Q: The target is the flagellar FliJ protein from Parvularcula sp.: MTKKKFSETKALLSLTLNRLDVAETALGAALRRLSALDAAIAALVIDRARTADLLSLAAVEPMRRMAALRIEEMRRERRALETECEARQDETRQLLRQRIVLEAELTVLEDGTLRRRRNRA
The starting design is an 80-residue minibinder: MTLRSKIIEVIRLFLDTADSFVAQHGNKKALKEAKKKLKKLLKEAEAIEDSDDIDDDDMKKLKKIIKKMNKVIEKFFEQQ

Computed backbone of the complex, before any changes:
């Protein structure tokens, strides 16, 4: 009974750790994508702002319009990616709580085993 | 800001921004053609001395570069 419970709890912890590794890797990738997108938006905003002194050149106005459209498109992409990051953060926190519970349960089961050994000796 | 610097800034802004725009909209051939021509014009502009007291020959060269630059950029946008 106790040996079976210990083995089952260890198996559940192993599964939780594997899922946590996957979740943390996915969260890290999403956060790097968000950071890269923020840098791309900032760079394009700066590049567009620098053309304000160049409006005397005929090609600048359509180029500024294209840049503005692209900035708005990237901001929409950013909002979607931010939502993904929040969901992955929530999943990671949930798995961390599960890990903590299972680790605590294993400690209790191990302490019970050690007490039984001492009582026999 | 000198006329030479303005030309260089416009070309560099195009080269820095058009890749991301075309990646979404798909006319990579038009972008490749425009980049090739604009890089050549960039080199021509950079070969002209940057001076507040630009002489008539250099001013004429810069005005020719502007005409070519505008034509390339306008053609690129027409192809989108």
């Amino acid at each position: 009974m106790t040996k079976k419970k210990f083995s089952e709890t260890k198996a559940l912890l192993s599964l939780t750790l594997n899922r946590l590794d996957v979740a943390e890797t996915a969260l890290g990738a999403a956060l790097r994508r968000l950071s890269a997108l923020d840098a791309a938006i900032a760079a394009l905003v700066i590049d567009r702002a620098r053309t304000a002194d160049l409006l005397s050149l005929a090609a600048v106005e359509p180029m500024r319009r294209m840049a503005a459209l692209r900035i708005e498109e990237m901001r929409r992409e950013r909002r979607a990616l931010e939502t993904e990051c929040e969901a992955r953060q929530d999943e990671t926190r949930q798995l961390l709580r599960q890990r903590i519970v299972l680790e605590a349960e294993l400690t209790v089961l191990e302490d019970g085993t050690l007490r039984r050994r001492r009582n026999r000796a | 800001m000198t006329l030479r610097s303005k030309i260089i800034e416009v070309i560099r802004l195009f080269l820095d921004t058009a890749d991301s725009f075309v990646a979404q909209h798909g006319n990579k051939k038009a972008l490749k053609e425009a980049k090739k021509k604009l890089k050549k014009l960039l080199k021509e502009a950079e070969a002209i001395e940057d001076s507040d007291d630009i002489d008539d020959d250099d001013m004429k060269k810069l005005k020719k570069i502007i005409k070519k630059m505008n034509k390339v950029i306008e053609k690129f946008f027409e192809q989108q």
Where do they meet?

A: The site spans two helical stretches of the target, Leu44 to Thr51 and Pro62 to Glu73, and the loop between them. It is largely hydrophobic, with charged residues such as Asp47, Arg50 and Arg70 mixed in. Binder helix 1 lies mainly against the helices, while helix 3 meets the loop and the nearby Pro62, Met63 and Met66. All structures and binding effects described here are computed, not measured.

Q: The starting design is the first parent sequence. What does the replacement T17A do to it?

A: Predicted affinity decreases. Binder Thr17, in helix 1, rests against target Leu44, and with alanine the model cannot place the binder reliably. The smaller side chain may leave too little to touch that leucine.

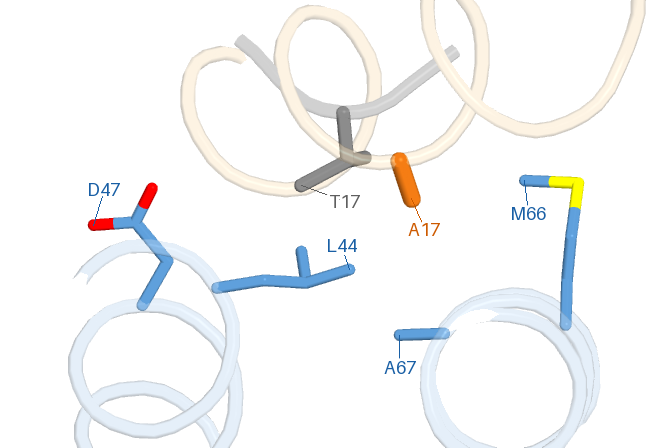
T17A near target Leu44, Asp47, Met66 and Ala67, with the old side chain gray, the new one orange and target residues blue. Only one of the repeated predictions is pictured each time, with dashes for its possible hydrogen bonds; the text follows the consensus of the predictions, so the two can differ.

Q: What about F14M?

A: It also lowers predicted affinity. In helix 1, binder Phe14 lies against target Met63, whereas the methionine candidate has no dependable pose. Methionine is hydrophobic too, but a flexible chain may be a poor substitute for a flat, rigid ring.

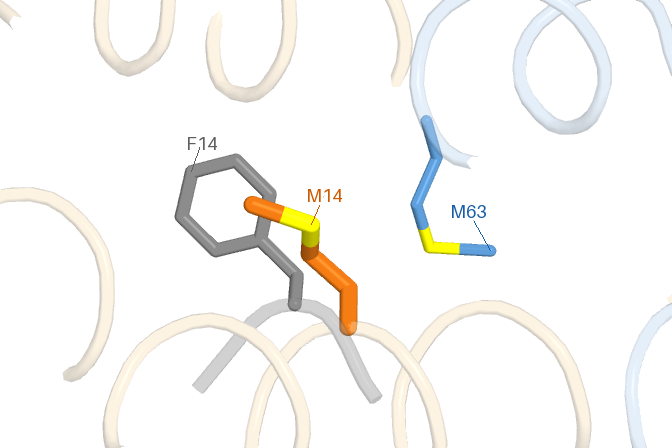
F14M beside target Met63.

Q: And F14Y?

A: Predicted affinity decreases again, so the parent sequence stays. Tyrosine keeps the ring and adds a hydroxyl, which might be costly to bury near target Met63. The binder's placement is too uncertain to confirm that.

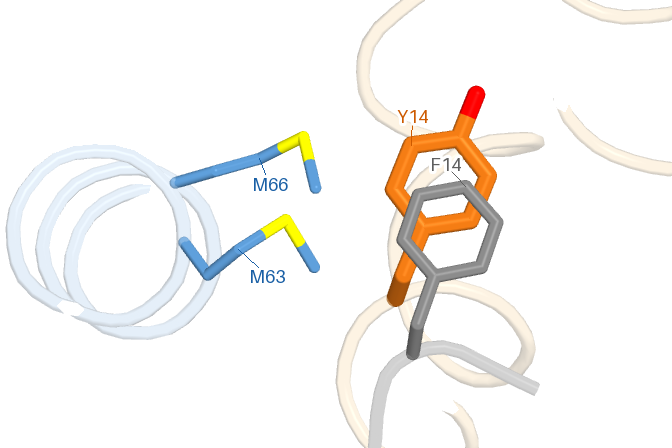
F14Y beside target Met63 and Met66.

Q: How do E9V and F21Y fare together?

A: Predicted affinity increases greatly, and this candidate becomes the parent sequence. In helix 1, binder Glu9 only grazes target Arg50 and Leu54, while Val9 sits against target Asp47. Binder Tyr21 keeps the phenylalanine's contact with target Met66 and adds Leu69. Elsewhere, binder Leu13 gains target Ala67, binder Phe14 gains target Met66, and binder Met1 moves from target Leu54 to Arg50. Removing a negative charge near Asp47 plausibly helps, though neither replacement is tested alone.

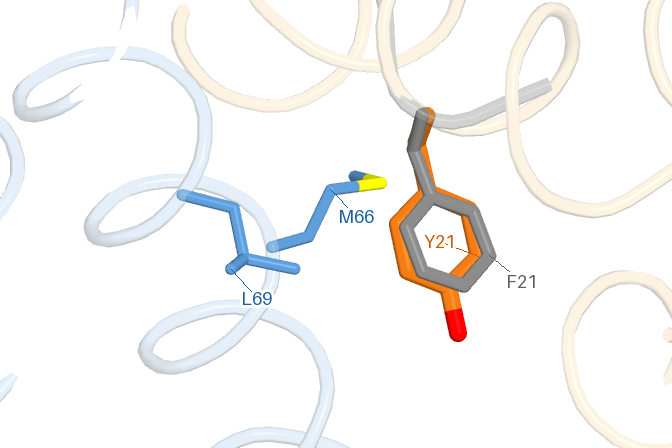
F21Y with target Met66 and Leu69, the old binder laid onto the new pose.

Q: What happens with T17S and Y21F?

A: Predicted affinity is about unchanged, and neither is kept. Binder Thr17 touches target Leu44, Ala67 and Arg70 in this parent sequence, while Ser17 touches Met66. Binder Phe21 reaches target Met66 and Leu69 just as tyrosine does. The tyrosine hydroxyl therefore looks dispensable, which points tentatively to E9V as the source of the earlier gain.

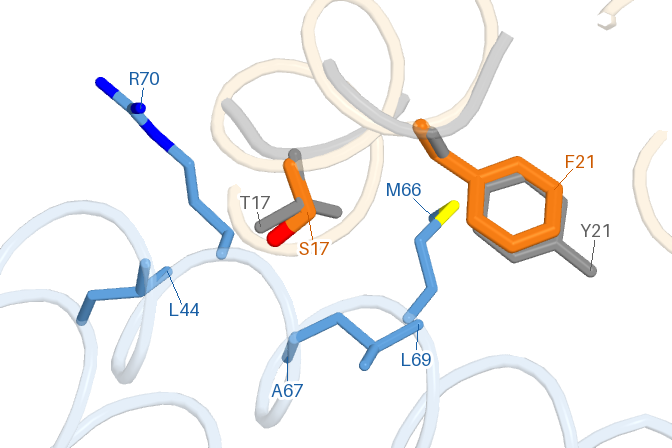
T17S and Y21F among target Leu44, Met66, Ala67, Leu69 and Arg70.

Q: What does I73A do in helix 3?

A: It decreases predicted affinity. Binder Ile73 fits against target Ala59 and Met63, which alanine scarcely reaches, and binder Leu13 loses target Met63 too. New contacts appear elsewhere, but they apparently do not make up for the missing hydrophobic bulk.

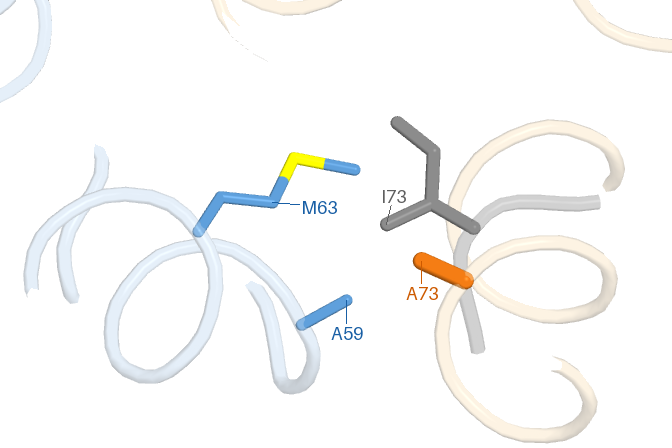
I73A facing target Ala59 and Met63.

Q: How about F14L with A18I?

A: Predicted affinity falls sharply, and no trustworthy pose emerges. In the parent sequence, binder Phe14 covers target Met63 and Met66, and binder Ala18, a helical turn away, also touches Met66. Losing the ring, crowding that methionine with isoleucine, or both could be responsible.

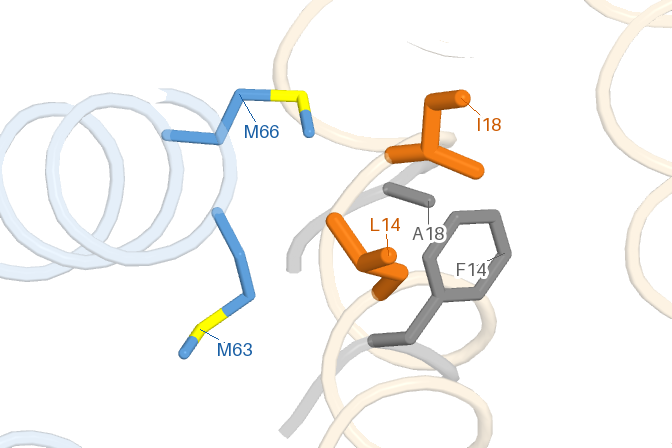
F14L and A18I near target Met63 and Met66.

Q: And R12N with I73L?

A: Predicted affinity holds about level, so the parent sequence stands. Binder Arg12, in helix 1, forms a salt bridge with target Asp47, while asparagine makes no lasting contact. Binder Leu73 keeps target Ala59 but loses Met63. Unless the effects cancel, the salt bridge is dispensable and leucine supplies bulk that alanine lacks.

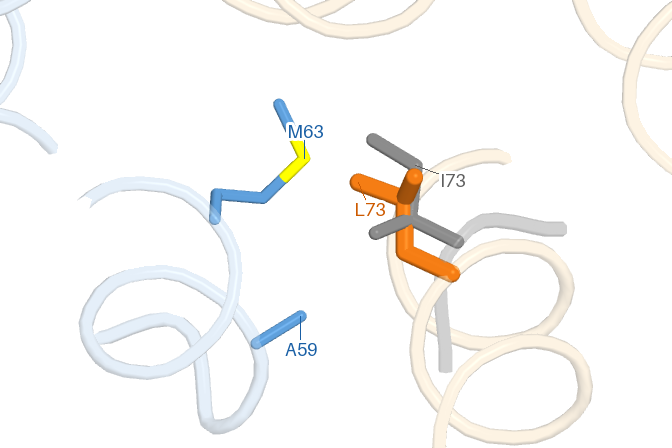
I73L facing target Ala59 and Met63.

Q: What comes of I66W?

A: Predicted affinity increases, and Trp66 joins Val9 and Tyr21 in the parent sequence. Binder Ile66, in helix 3, has no stable target contact in the outgoing parent. Tryptophan lies against Ser56 and Leu57 of the target loop and hydrogen-bonds to Ser56. Its large ring seems to span a gap that isoleucine leaves open.

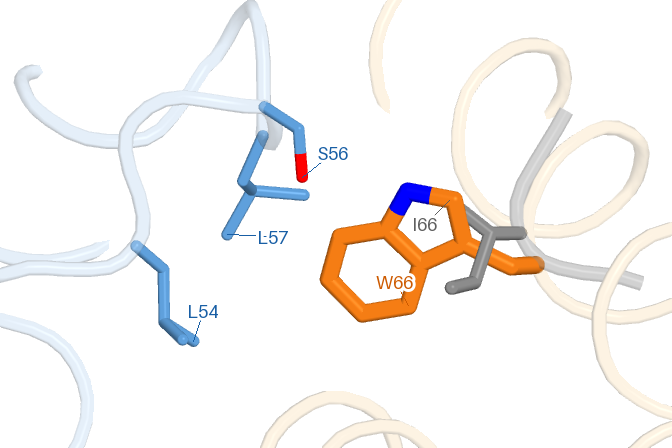
I66W by target Leu54, Ser56 and Leu57.

Q: What is the effect of R12K and F77L?

A: There is a large decrease in predicted affinity. Binder Lys12 loses arginine's salt bridge to target Asp47. In helix 3, binder Phe77 spans target Ala59, Pro62, Met63 and Met66, but leucine reaches neither methionine, and binder Phe14 loses Met66 as well. Since the R12N candidate tolerates losing the salt bridge, F77L is the likelier cause, although it is not isolated.

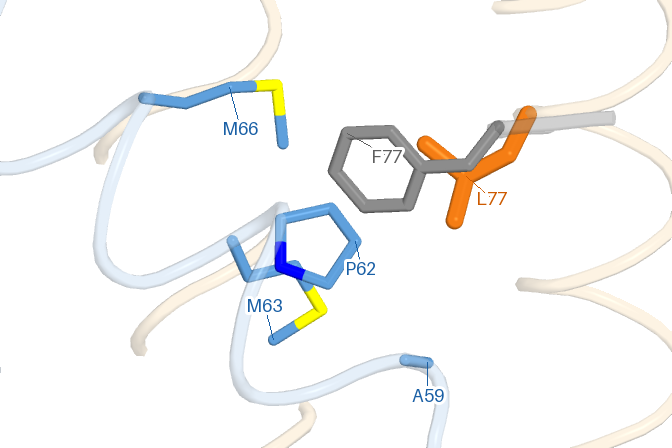
F77L with target Ala59, Pro62, Met63 and Met66.

Q: How does A18V fare?

A: Predicted affinity drops steeply. Binder Ala18 nestles against target Met66, yet the larger valine hardly touches it. Binder Leu13, Phe14 and Thr17 also lose target Ala67, Met66 and Arg70, respectively. A branched side chain probably does not fit here and shifts helix 1 out of its close seating.

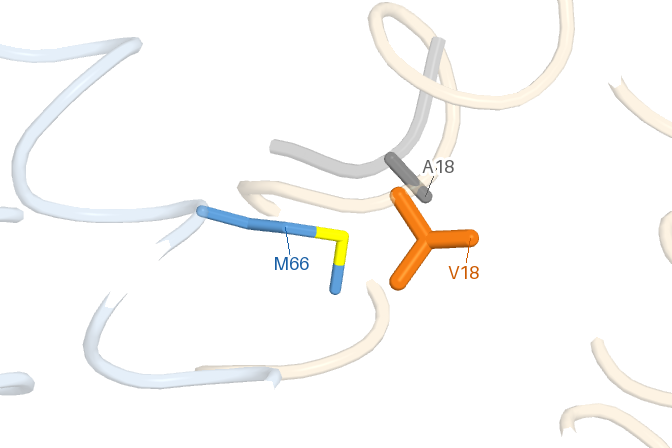
A18V beside target Met66.

Q: What about D16F?

A: Predicted affinity decreases greatly. Binder Asp16, in helix 1, sits near the like-charged target Asp47, and phenylalanine trades that repulsion for contact with target Leu44. However, binder Val10, Phe14 and Thr17 lose target Leu57, Met66 and Arg70, respectively. The bulky ring may win its local contact at the expense of the whole helix's fit.

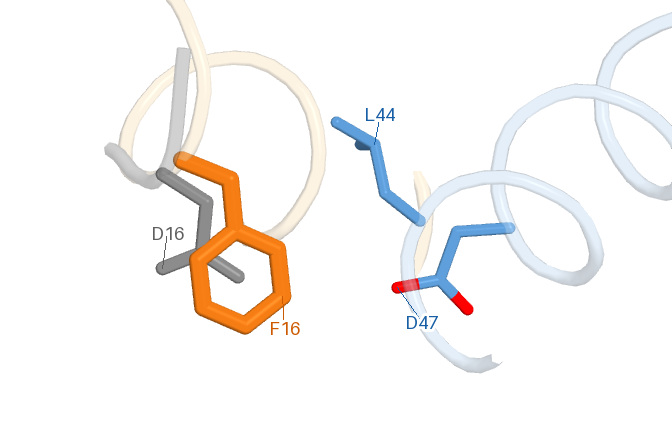
D16F near target Leu44 and Asp47.

Q: And M1W together with E74M?

A: Predicted affinity barely moves, and neither is carried forward. At the binder's N-terminus, Trp1 keeps methionine's contact with target Arg50 and adds Leu54. In binder helix 3, Met74 keeps glutamate's contact with target Ala58 and adds Ala59. Other contacts come and go, so the extra hydrophobic contact may be offset or simply worth little.

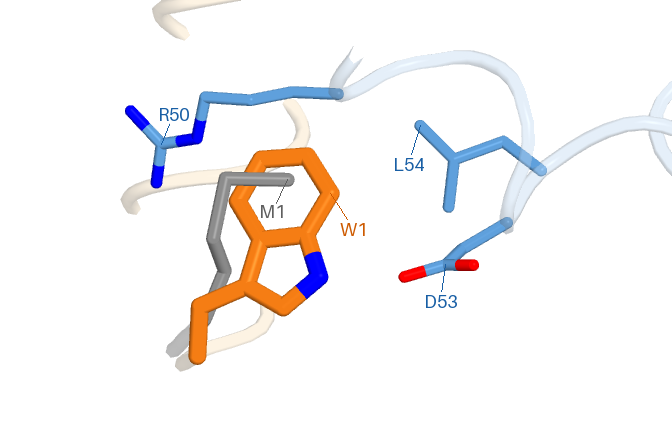
M1W by target Arg50, Asp53 and Leu54.

Q: What do T17W and S20R do?

A: They cause a large decrease in predicted affinity and leave the binder's position unresolved. In the parent sequence, binder Thr17 is surrounded by target Leu44, Met66, Ala67 and Arg70, and binder Ser20 hydrogen-bonds to target Glu73. Tryptophan is probably too big for that space, though arginine may also disrupt the fit.

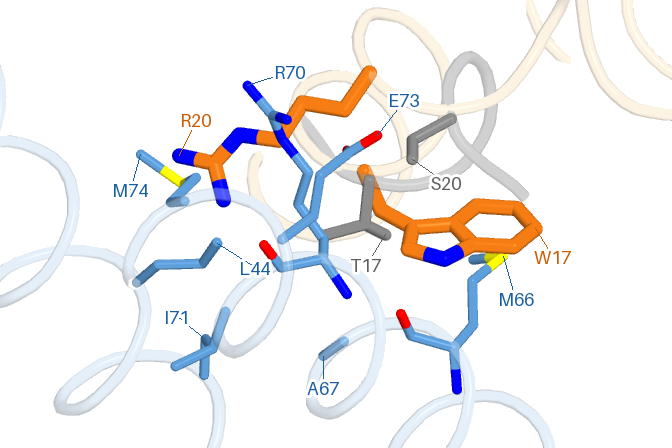
T17W and S20R laid onto the earlier design's pose, near target Leu44, Met66, Ala67, Arg70 and Glu73.

Q: How does the candidate with A18S and W66F compare?

A: Its predicted affinity is much the same, so the parent sequence is retained. Binder Ser18 touches target Met66 as alanine does, presumably because it is also small. Binder Phe66 stays against target Ser56 but gives up the hydrogen bond and the Leu57 contact. An aromatic ring at this loop may matter more than the hydrogen bond.

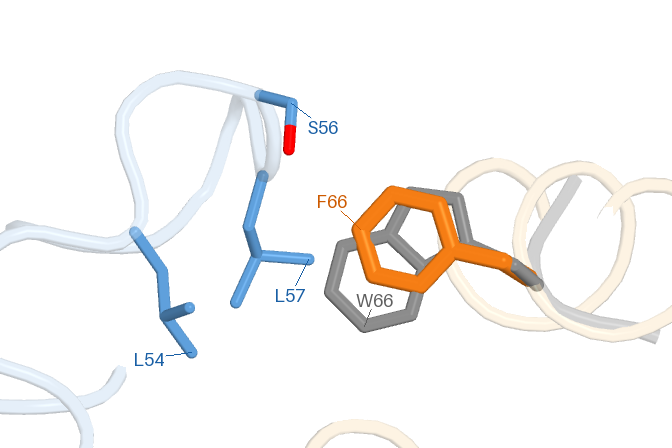
W66F by target Leu54, Ser56 and Leu57.

Q: What about L13D with F77V?

A: Predicted affinity decreases steeply, with no reliable pose to inspect. Binder Leu13 lies at the center of the helix 1 interface, touching target Leu44, Asp47, Arg48, Met63 and Ala67. Aspartate would bring a negative charge into that partly hydrophobic patch, beside Asp47. Valine is probably too short to replace binder Phe77 on the target methionines, so either change could account for the loss.

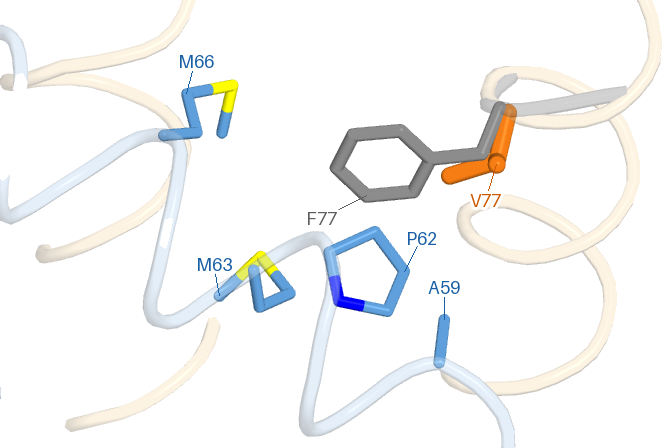
F77V laid onto the earlier design's pose, with target Ala59, Pro62, Met63 and Met66.

Q: And N70K with F77P?

A: Predicted affinity is far lower. In helix 3, binder Asn70 hydrogen-bonds to the backbone of target Ser56 and Ala58 and touches Leu57; lysine keeps only the Leu57 contact. Binder Pro77 retains none of phenylalanine's steady contacts, and proline can also distort a helix. Both replacements may contribute.

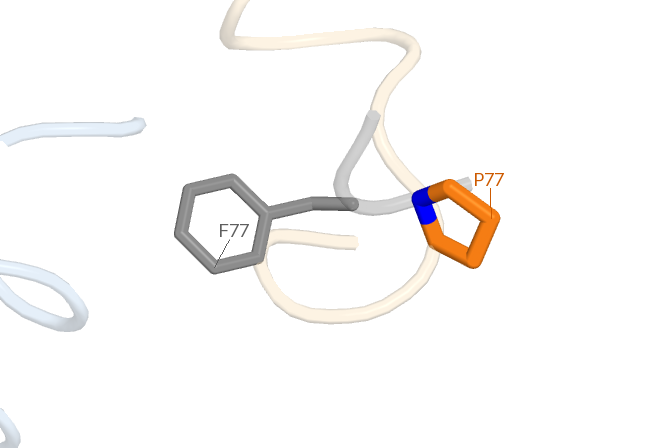
F77P with the old binder laid onto the new pose and no target residue close enough to draw.

Q: What does A18E do?

A: It greatly decreases predicted affinity. Binder Glu18 loses alanine's contact with target Met66 and finds no stable partner. As with valine, binder Leu13 loses target Ala67 and binder Phe14 loses target Met66. A long, charged side chain seems ill suited to a tight spot against methionine.

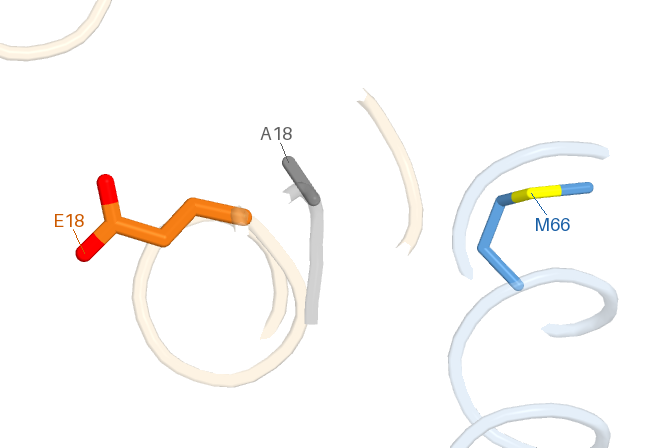
A18E beside target Met66.

Q: Which design is best overall?

A: The candidate carrying E9V, F21Y and I66W, whose interface is modelled with confidence and whose predicted affinity is far above that of the starting design: MTLRSKIIVVIRLFLDTADSYVAQHGNKKALKEAKKKLKKLLKEAEAIEDSDDIDDDDMKKLKKIWKKMNKVIEKFFEQQ

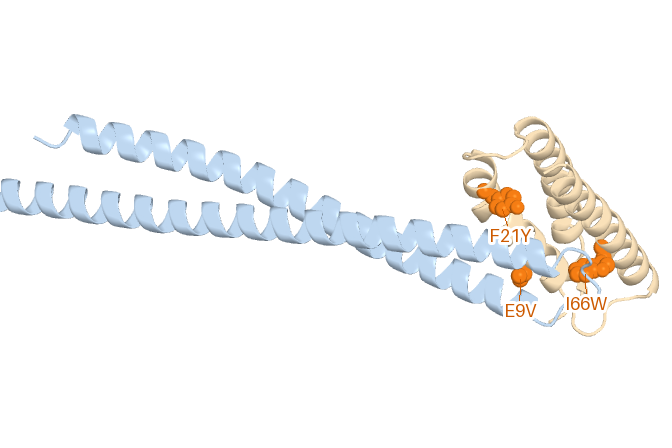
The whole final complex, with the target pale blue, the binder pale orange and side chains that differ from the start as orange spheres.

Q: So what does this target want from a binder?

A: The predictions favor close hydrophobic cover of target Met63, Met66 and their neighbors. On the binder, that means leucine at 13, phenylalanine at 14 and 77, an aromatic ring at 21, and isoleucine or leucine at 73, although the evidence for 13, 21 and 77 comes from paired replacements. Where helix 1 approaches the target closely, they favor small residues: threonine or perhaps serine at 17, and alanine or serine at 18.

At the target loop, they favor an aromatic residue at binder position 66, possibly supported by the hydrogen bonds from binder Asn70 to the target backbone. Near target Asp47, valine appears preferable to glutamate at binder position 9, while the salt bridge from binder Arg12 looks optional.

They argue against replacing binder Phe14 even with similar residues, cutting 17 or 73 down to alanine, removing the ring at 77, adding bulk at 16, 17 or 18, and placing an acid at 18 or probably 13. A new contact seems worthwhile only when the rest of the helix stays seated.